The surface that this nanobody covers is a short stretch of helix and loop, where acidic side chains lie among leucines and tyrosines. It belongs to a carrier domain-containing protein from Streptomyces, of which the sequence shown may be a single domain. All structures and binding outcomes described here are computed, and none has been measured.

Target sequence: MSSSAARGSGSDVDRIVTGHWRDTLQLDDDYEDYTFYELGGTSLTAAQLVLTLGRELGCRISVQAVADNPTLRQFRAHVLSIAAQAGA

Starting nanobody: QVQLQESGGGLVQAGGSLRLSCAVSGSSASSLIMDWYRQAPGKQRELVASLFLGGGTRYADSVKGRFTITRDNAKNTVYLQMNSLKPEDTAVYYCHALRVRRVSPGESNDYWGQGTQVTVSS

The predicted pose of the binder on its target:
Amino acid sequence: MSSSAARGSGSDVDRIVTGHWRDTLQLDDDYEDYTFYELGGTSLTAAQLVLTLGRELGCRISVQAVADNPTLRQFRAHVLSIAAQAGA
Amino acid sequence: QVQLQESGGGLVQAGGSLRLSCAVSGSSASSLIMDWYRQAPGKQRELVASLFLGGGTRYADSVKGRFTITRDNAKNTVYLQMNSLKPEDTAVYYCHALRVRRVSPGESNDYWGQGTQVTVSS
């Protein structure tokens, strides 16, 4: 159980984001450089993803974060930055 | 298993048009990322066009504005409309499908057609 003062390591955050991204889109691999929407995502599933991640990581993630960082590679890096700031 | 059958290739004069077809069986084409690749003699196979699950498309810079990828769901067929053809477009064109959603463990997730020759004469 992570505390509000600390989040998991960078590898833990990456794993958590990747897991929820894949589960939300029902993917069999990461497909890191396809966009969320190219993989069949919608505004609704993007909102569900960021709410789930925000609750699990203990930080607020805007639904706009998917639009601004639409690939897993981009989104994972963005969320890692948010989680690091929240832990600081 | 997904199977892909290309058709519509042939000989055409520069400046002409041609429409390639890729008939999809074994799955709905709308559940797959559908691509066209091409391979010219002595060159590596290159991506030409993609049609994604959300309906978005991408094109190689060399064909942008001239080629259009579409899908007819009723016929379960993907097309590549090729306009303003150039001799440099001469290649074997391959249909490719990528299944990104998990449906069964151990199944292949990418599929290739056998290709169709397009020859553009000067």

Residues are numbered sequentially along each chain, without an antibody numbering scheme. In the starting model, the binder's Ile33 (CDR1) and Phe52 (CDR2) rest against target Tyr34. Target Glu38 touches binder Phe52, shares a backbone hydrogen bond with Leu53 and forms a salt bridge with Arg58. In CDR3, Val100 and Arg102 pair their backbones with target Asp28 and Gln26. Each mutant is built on and compared with the reference, the best design up to that point.

## Mutant 1: F52I/R58Q

The CDR2 pair F52I/R58Q scores far below the starting design, which remains the reference. It removes both the ring lying against target Tyr34 and Glu38 and the charge that pairs with Glu38. Either loss could matter, but the mutant cannot be placed reliably, so its contacts are unknown.

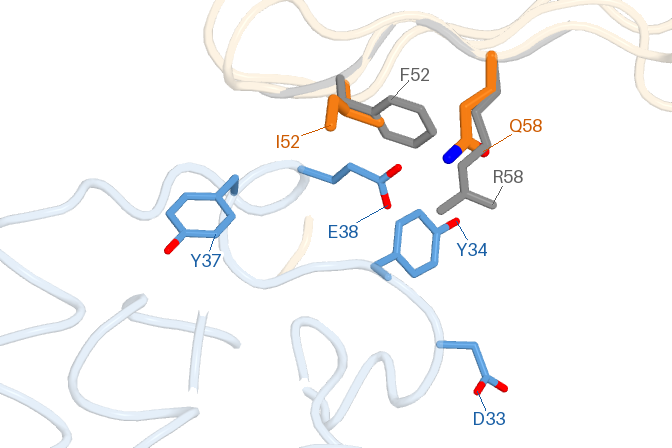
F52I/R58Q laid onto the earlier pose near target Asp33, Tyr34, Tyr37 and Glu38, with old side chains gray, new ones orange and target residues blue. Dashes in these pictures mark polar contacts in a single prediction; only those that persist from model to model count as bonds in the text.

## Mutant 2: R99N/V103R/N109R

R99N/V103R/N109R, in CDR3, comes out ahead in the prediction and becomes the reference. Position 99 gives up its salt bridge to target Asp28, while Arg103 forms one where valine had no stable contact. Arg109 keeps a hydrogen bond to target Tyr31 and adds a salt bridge to Asp29. Elsewhere, binder Arg58 gains a hydrogen bond to the backbone of target Asp33, and binder Arg101 settles against target Gln26. Better coverage of the acidic loop plausibly explains the gain, though no single substitution can be credited.

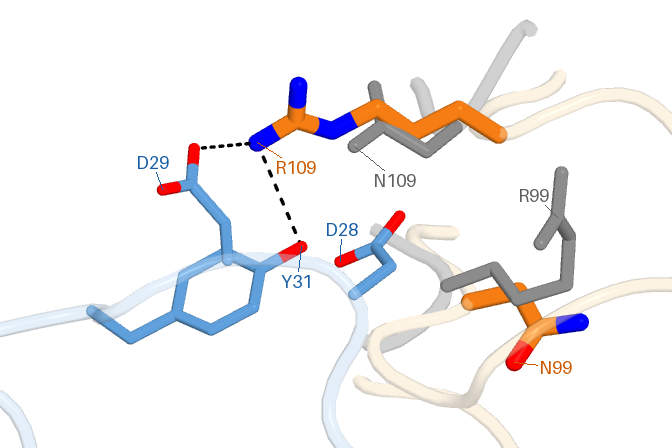
N109R and R99N with target Asp28, Asp29 and Tyr31.

## Mutant 3: F52G/R103Y

F52G/R103Y brings a large predicted loss. Without a side chain, Gly52 leaves target Tyr34 and only grazes Glu38, while neutral Tyr103 loses the salt bridge to target Asp28. Hydrogen bonds from binder Arg58 and Arg109 also disappear. New packing of binder Leu98 against target Tyr31 and Tyr34 apparently does not compensate.

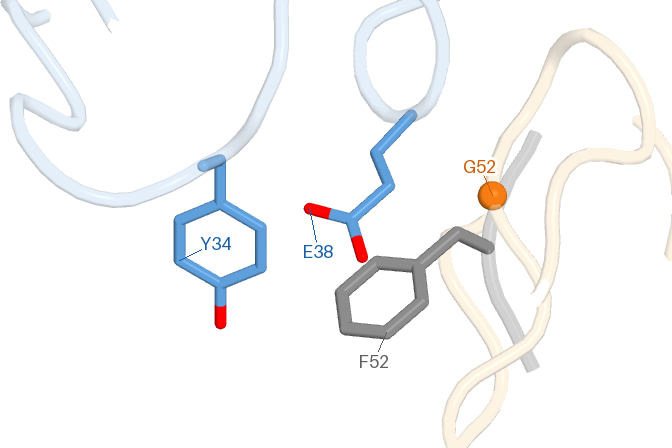
F52G with target Tyr34 and Glu38.

## Mutant 4: R103G/D110S

R103G/D110S scores about level with the reference and is not carried forward. Binder position 110 has no stable contact before or after. Gly103 loses the salt bridge to target Asp28, and hydrogen bonds to target Tyr31 and Asp33 lapse, but binder Arg109 now lies against Asp28. The bridge from position 103 therefore seems dispensable in this setting.

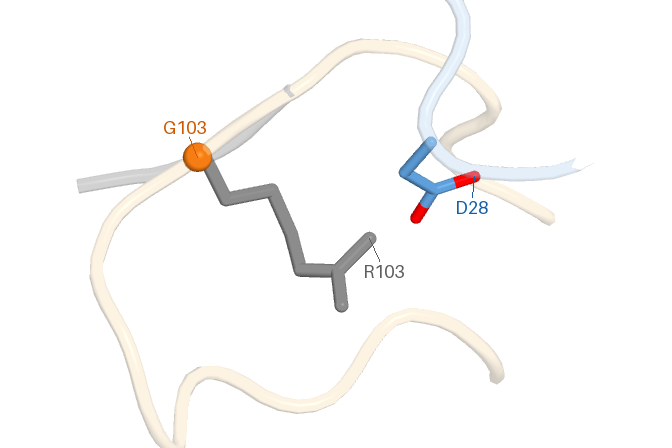
R103G with target Asp28.

## Mutant 5: F52S/R102I

The calculation disfavors F52S/R102I. The small Ser52 still touches target Glu38 but no longer reaches Tyr34. Ile102 preserves the backbone pairing with target Gln26 and the surrounding packing, but lacks arginine's salt bridge to Asp23 and hydrogen bond to the Leu27 backbone. Together, these losses appear to outweigh any relief from removing a positive charge near target Arg22.

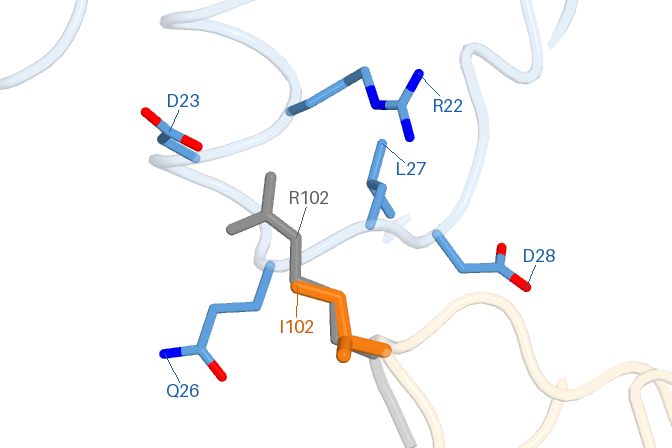
R102I with target Arg22, Asp23, Gln26, Leu27 and Asp28.

## Mutant 6: S28I/R101F

S28I/R101F scores above the reference, and both substitutions are carried forward. Binder Arg101 donates hydrogen bonds to the backbone of target Leu25 and Leu39; Phe101 gives these up and lies against Leu27 as well as Gln26. A broad nonpolar ring may suit this patch better. Binder position 28, in CDR1, makes no lasting contact in either form, although an indirect contribution cannot be excluded.

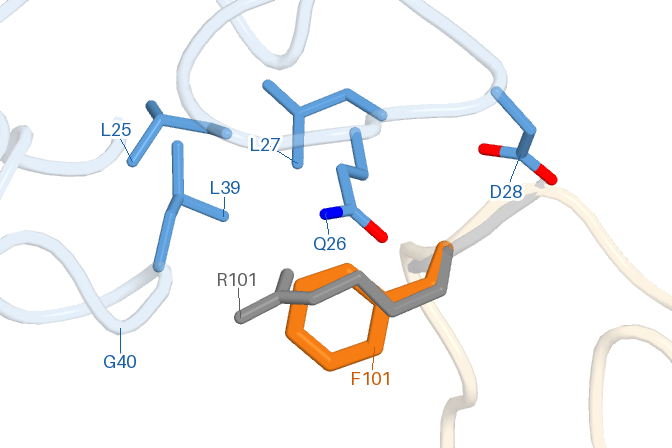
R101F with target Leu25, Gln26, Leu27, Asp28, Leu39 and Gly40.

## Mutant 7: L53G/N99G

With L53G/N99G, the nanobody is much less likely to bind, by the model. Leu53 covers target Leu39 and Gly40 and bonds to the Glu38 backbone, whereas Gly53 does neither. Since glycine could in principle make that bond, the leucine side chain may help hold the CDR2 backbone in place. Gly99 gains a backbone hydrogen bond to target Tyr31, but binder Phe101 loses its packing against target Gln26.

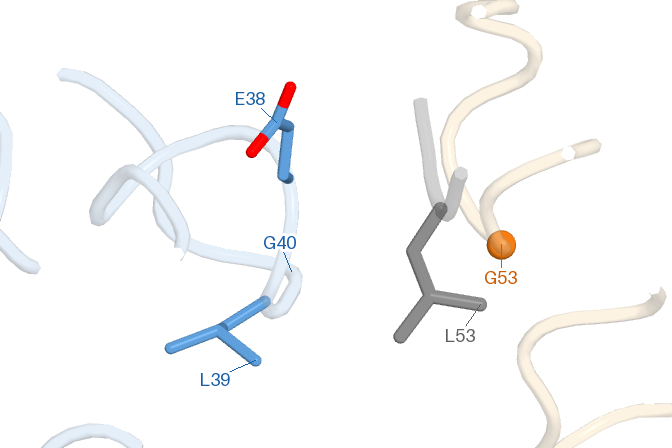
L53G with target Glu38, Leu39 and Gly40.

## Mutant 8: F52G/F101D

F52G/F101D falls far behind in the prediction, and no dependable pose emerges. It removes one ring from beside target Tyr34 and another from beside target Leu27. Asp101 also brings negative charge toward an acidic surface, which may compound the lost packing.

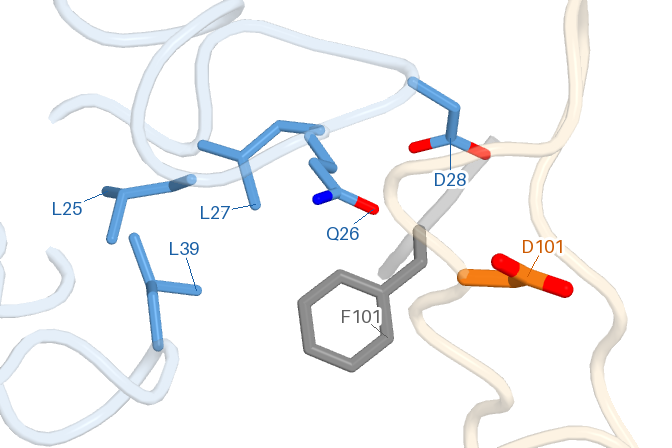
F101D laid onto the earlier pose near target Leu25, Gln26, Leu27, Asp28 and Leu39.

## Mutant 9: R102L/R109W

R102L/R109W is strongly disfavored by the calculation, and the binder shifts on the target. Leu102 still touches target Leu27 and Asp28 but loses the Asp23 salt bridge and the hydrogen bonds to the target backbone. Trp109 finds no steady partner, whereas arginine engages target Asp28, Asp29 and Tyr31. Hydrophobic bulk seems a poor replacement for this polar network.

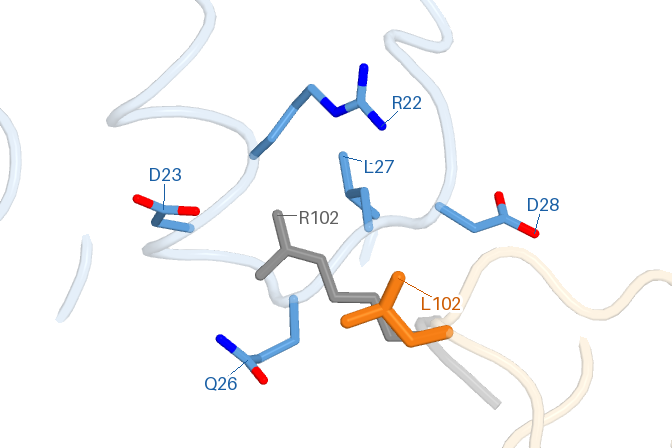
R102L with target Arg22, Asp23, Gln26, Leu27 and Asp28.

## Mutant 10: N99I/V100W

N99I/V100W scores far below the reference. Asn99 only brushes the target, but Val100 nestles among target Leu27, Tyr31 and Leu39 while bonding to the Asp28 backbone. Tryptophan is probably too large for that space, although the mutant has no trustworthy pose to confirm this, and Ile99 may contribute.

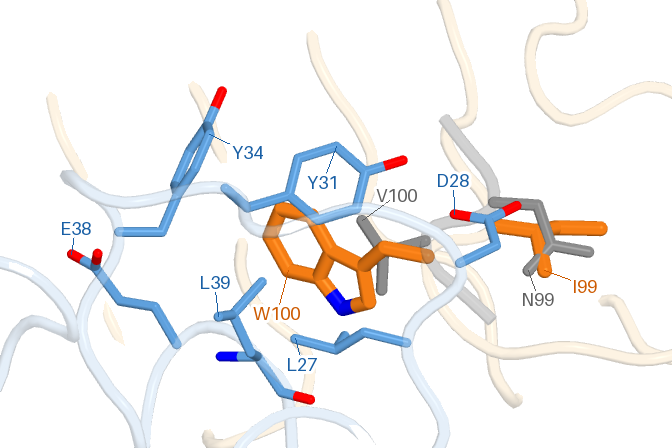
V100W and N99I with target Leu27, Asp28, Tyr31, Tyr34, Glu38 and Leu39.

## Mutant 11: F52K/F101T

F52K/F101T gives a predicted loss. The long lysine chain maintains packing against target Tyr34 and Glu38, though it forms no salt bridge. Thr101 merely skims target Leu25 through Asp28, where phenylalanine rests on Gln26 and Leu27. The contacts point to position 101, but the two effects are not separated.

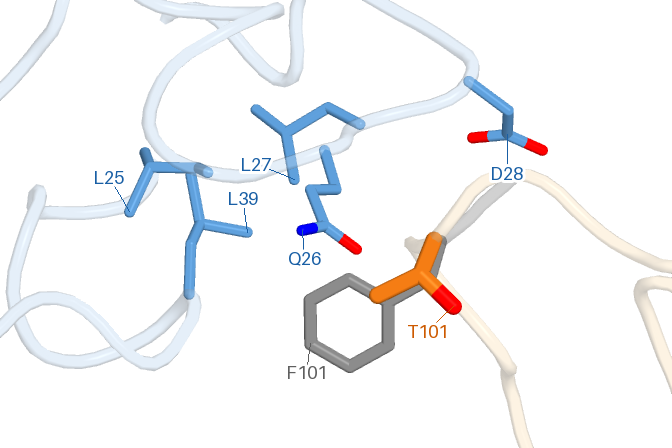
F101T with target Leu25, Gln26, Leu27, Asp28 and Leu39.

## Mutant 12: N99R/R103V

N99R/R103V, which restores two starting residues, comes out far behind in the prediction. Val103 loses the salt bridge to target Asp28, and Arg99 does not recover its original one. Contacts from binder Leu53, Arg58 and Arg109 are also lost. Because R103G/D110S loses several of the same interactions at no clear cost, the contacts do not fully explain the size of this drop.

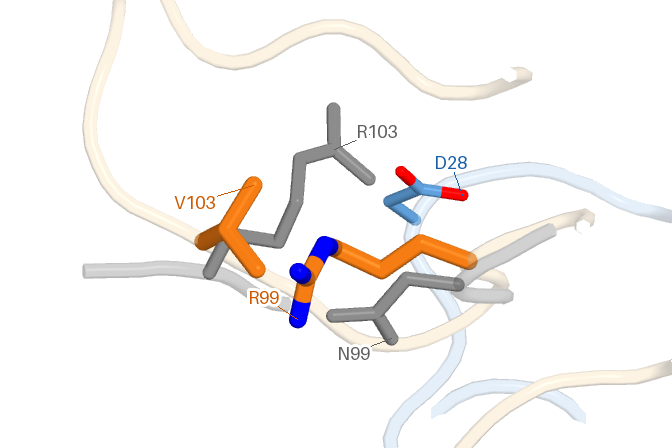
N99R/R103V with target Asp28.

## Mutant 13: V100M/F101L

For V100M/F101L, the predicted loss is large. Met100 keeps the backbone bond to target Asp28 and the contact with Tyr31, but exchanges Leu27 and Leu39 for Tyr34, while Leu101 makes only glancing contact. Binder Ile33 parts from target Tyr34, and binder Arg109 loses its bridge to target Asp29. Both substitutions preserve hydrophobicity, which suggests that shape matters here.

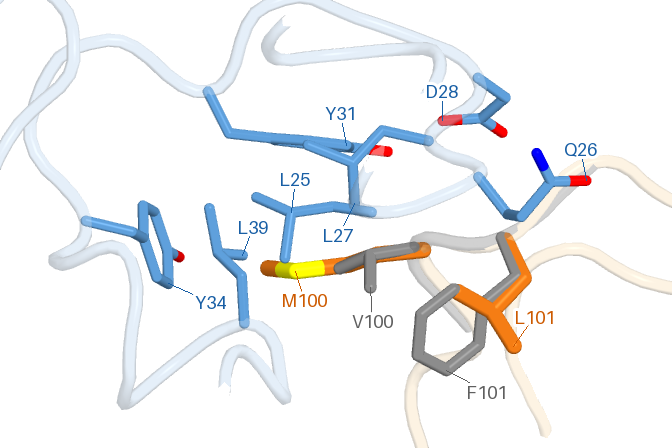
V100M/F101L with target Leu25, Gln26, Leu27, Asp28, Tyr31, Tyr34 and Leu39.

## Mutant 14: F52P/R102D

By the model, F52P/R102D is far less likely to bind, and its placement is uncertain. Asp102 reverses a charge that pairs with target Asp23 and lies beside Asp28, so repulsion is plausible. Pro52 removes the aromatic ring and may also distort the CDR2 backbone.

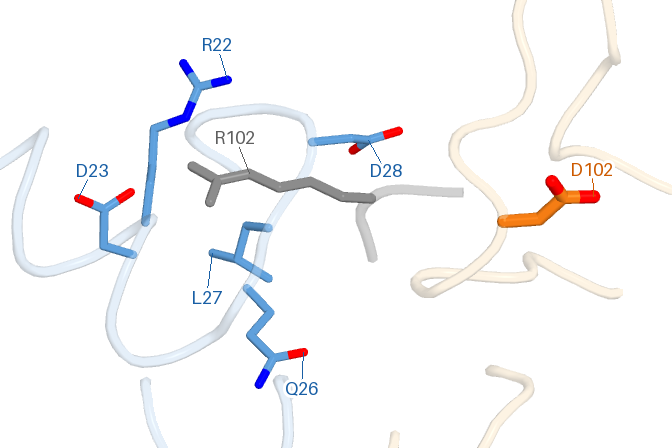
R102D laid onto the earlier pose near target Arg22, Asp23, Gln26, Leu27 and Asp28.

## Mutant 15: F101Y/R102N

The calculation heavily disfavors F101Y/R102N. Tyr101 stays against target Gln26 but leaves Leu27. The short, neutral Asn102 hardly reaches the target loop and loses the Asp23 salt bridge and the backbone hydrogen bonds. More changes at position 102, so the cost of the tyrosine hydroxyl alone remains unknown.

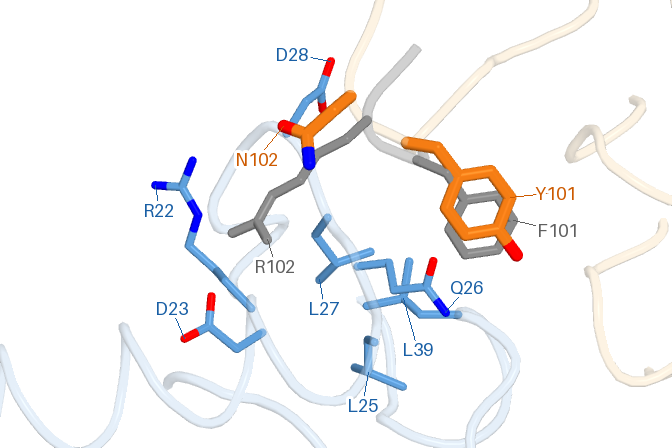
R102N and F101Y with target Arg22, Asp23, Leu25, Gln26, Leu27, Asp28 and Leu39.

## Mutant 16: F52R/S104P

F52R/S104P is favored by the calculation and becomes the reference. Arg52 retains phenylalanine's packing against target Tyr34 and Glu38 and adds a salt bridge to Glu38. Its flat guanidinium group may supply both a packing surface and a well-placed charge, whereas lysine made no such bridge. Like the serine it replaces, Pro104 has no stable target contact, but it could contribute by stiffening CDR3.

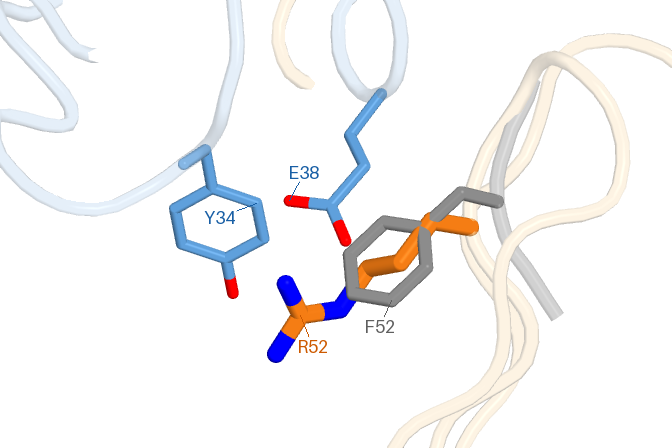
F52R with target Tyr34 and Glu38.

## Mutant 17: R102H/R109K

R102H/R109K scores below the reference and is set aside. His102 keeps the hydrogen bonds to the target backbone but loses the Asp23 salt bridge and the packing against Gln26. Lys109 still engages target Tyr31, with its salt bridge moving from Asp29 to Asp28. Histidine's shorter reach and mostly neutral ring offer a likely explanation, though lysine may share the cost.

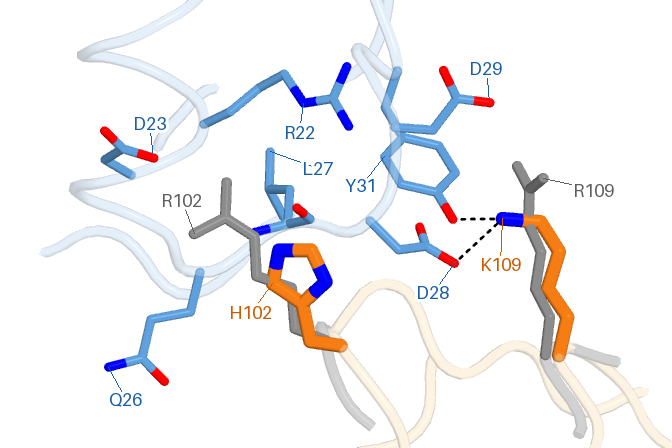
R102H/R109K with target Arg22, Asp23, Gln26, Leu27, Asp28, Asp29 and Tyr31.

## The resulting design

The best design overall is mutant 16, which carries S28I/F52R/R99N/R101F/V103R/S104P/N109R. It scores far above the starting nanobody, and its interface is predicted with confidence.

Final sequence: QVQLQESGGGLVQAGGSLRLSCAVSGSIASSLIMDWYRQAPGKQRELVASLRLGGGTRYADSVKGRFTITRDNAKNTVYLQMNSLKPEDTAVYYCHALNVFRRPPGESRDYWGQGTQVTVSS

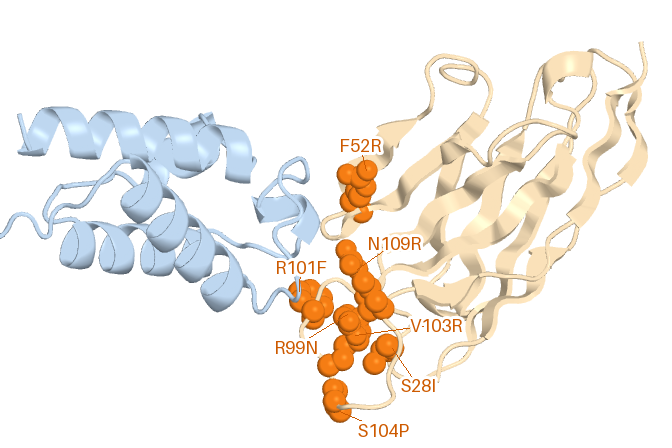
The whole final complex, with the target pale blue, the binder pale orange and side chains that differ from the start as orange spheres.

The predictions favor a binder that pairs with the target's exposed backbone, fits its nonpolar patches closely and meets its carboxylates with arginines. In CDR2, this means Arg52 against target Tyr34 and Glu38, Arg58 sharing that glutamate, and Leu53 over target Leu39 and Gly40. In CDR3, it means a compact valine at 100 among target Leu27, Tyr31 and Leu39, and phenylalanine at 101 over target Gln26 and Leu27. Arginines at binder positions 102 and 109 reach target Asp23 and Asp29, while the case for Arg103 is mixed.

Because substitutions were always made together, these preferences are inferences. With that limit, the predictions argue against small residues at binder positions 52 and 53, larger ones at 100, loss of the ring at 101, and acidic residues facing the target loop. They also favor keeping the binder's Arg102 despite its closeness to target Arg22, since every mutant that replaces it comes out behind.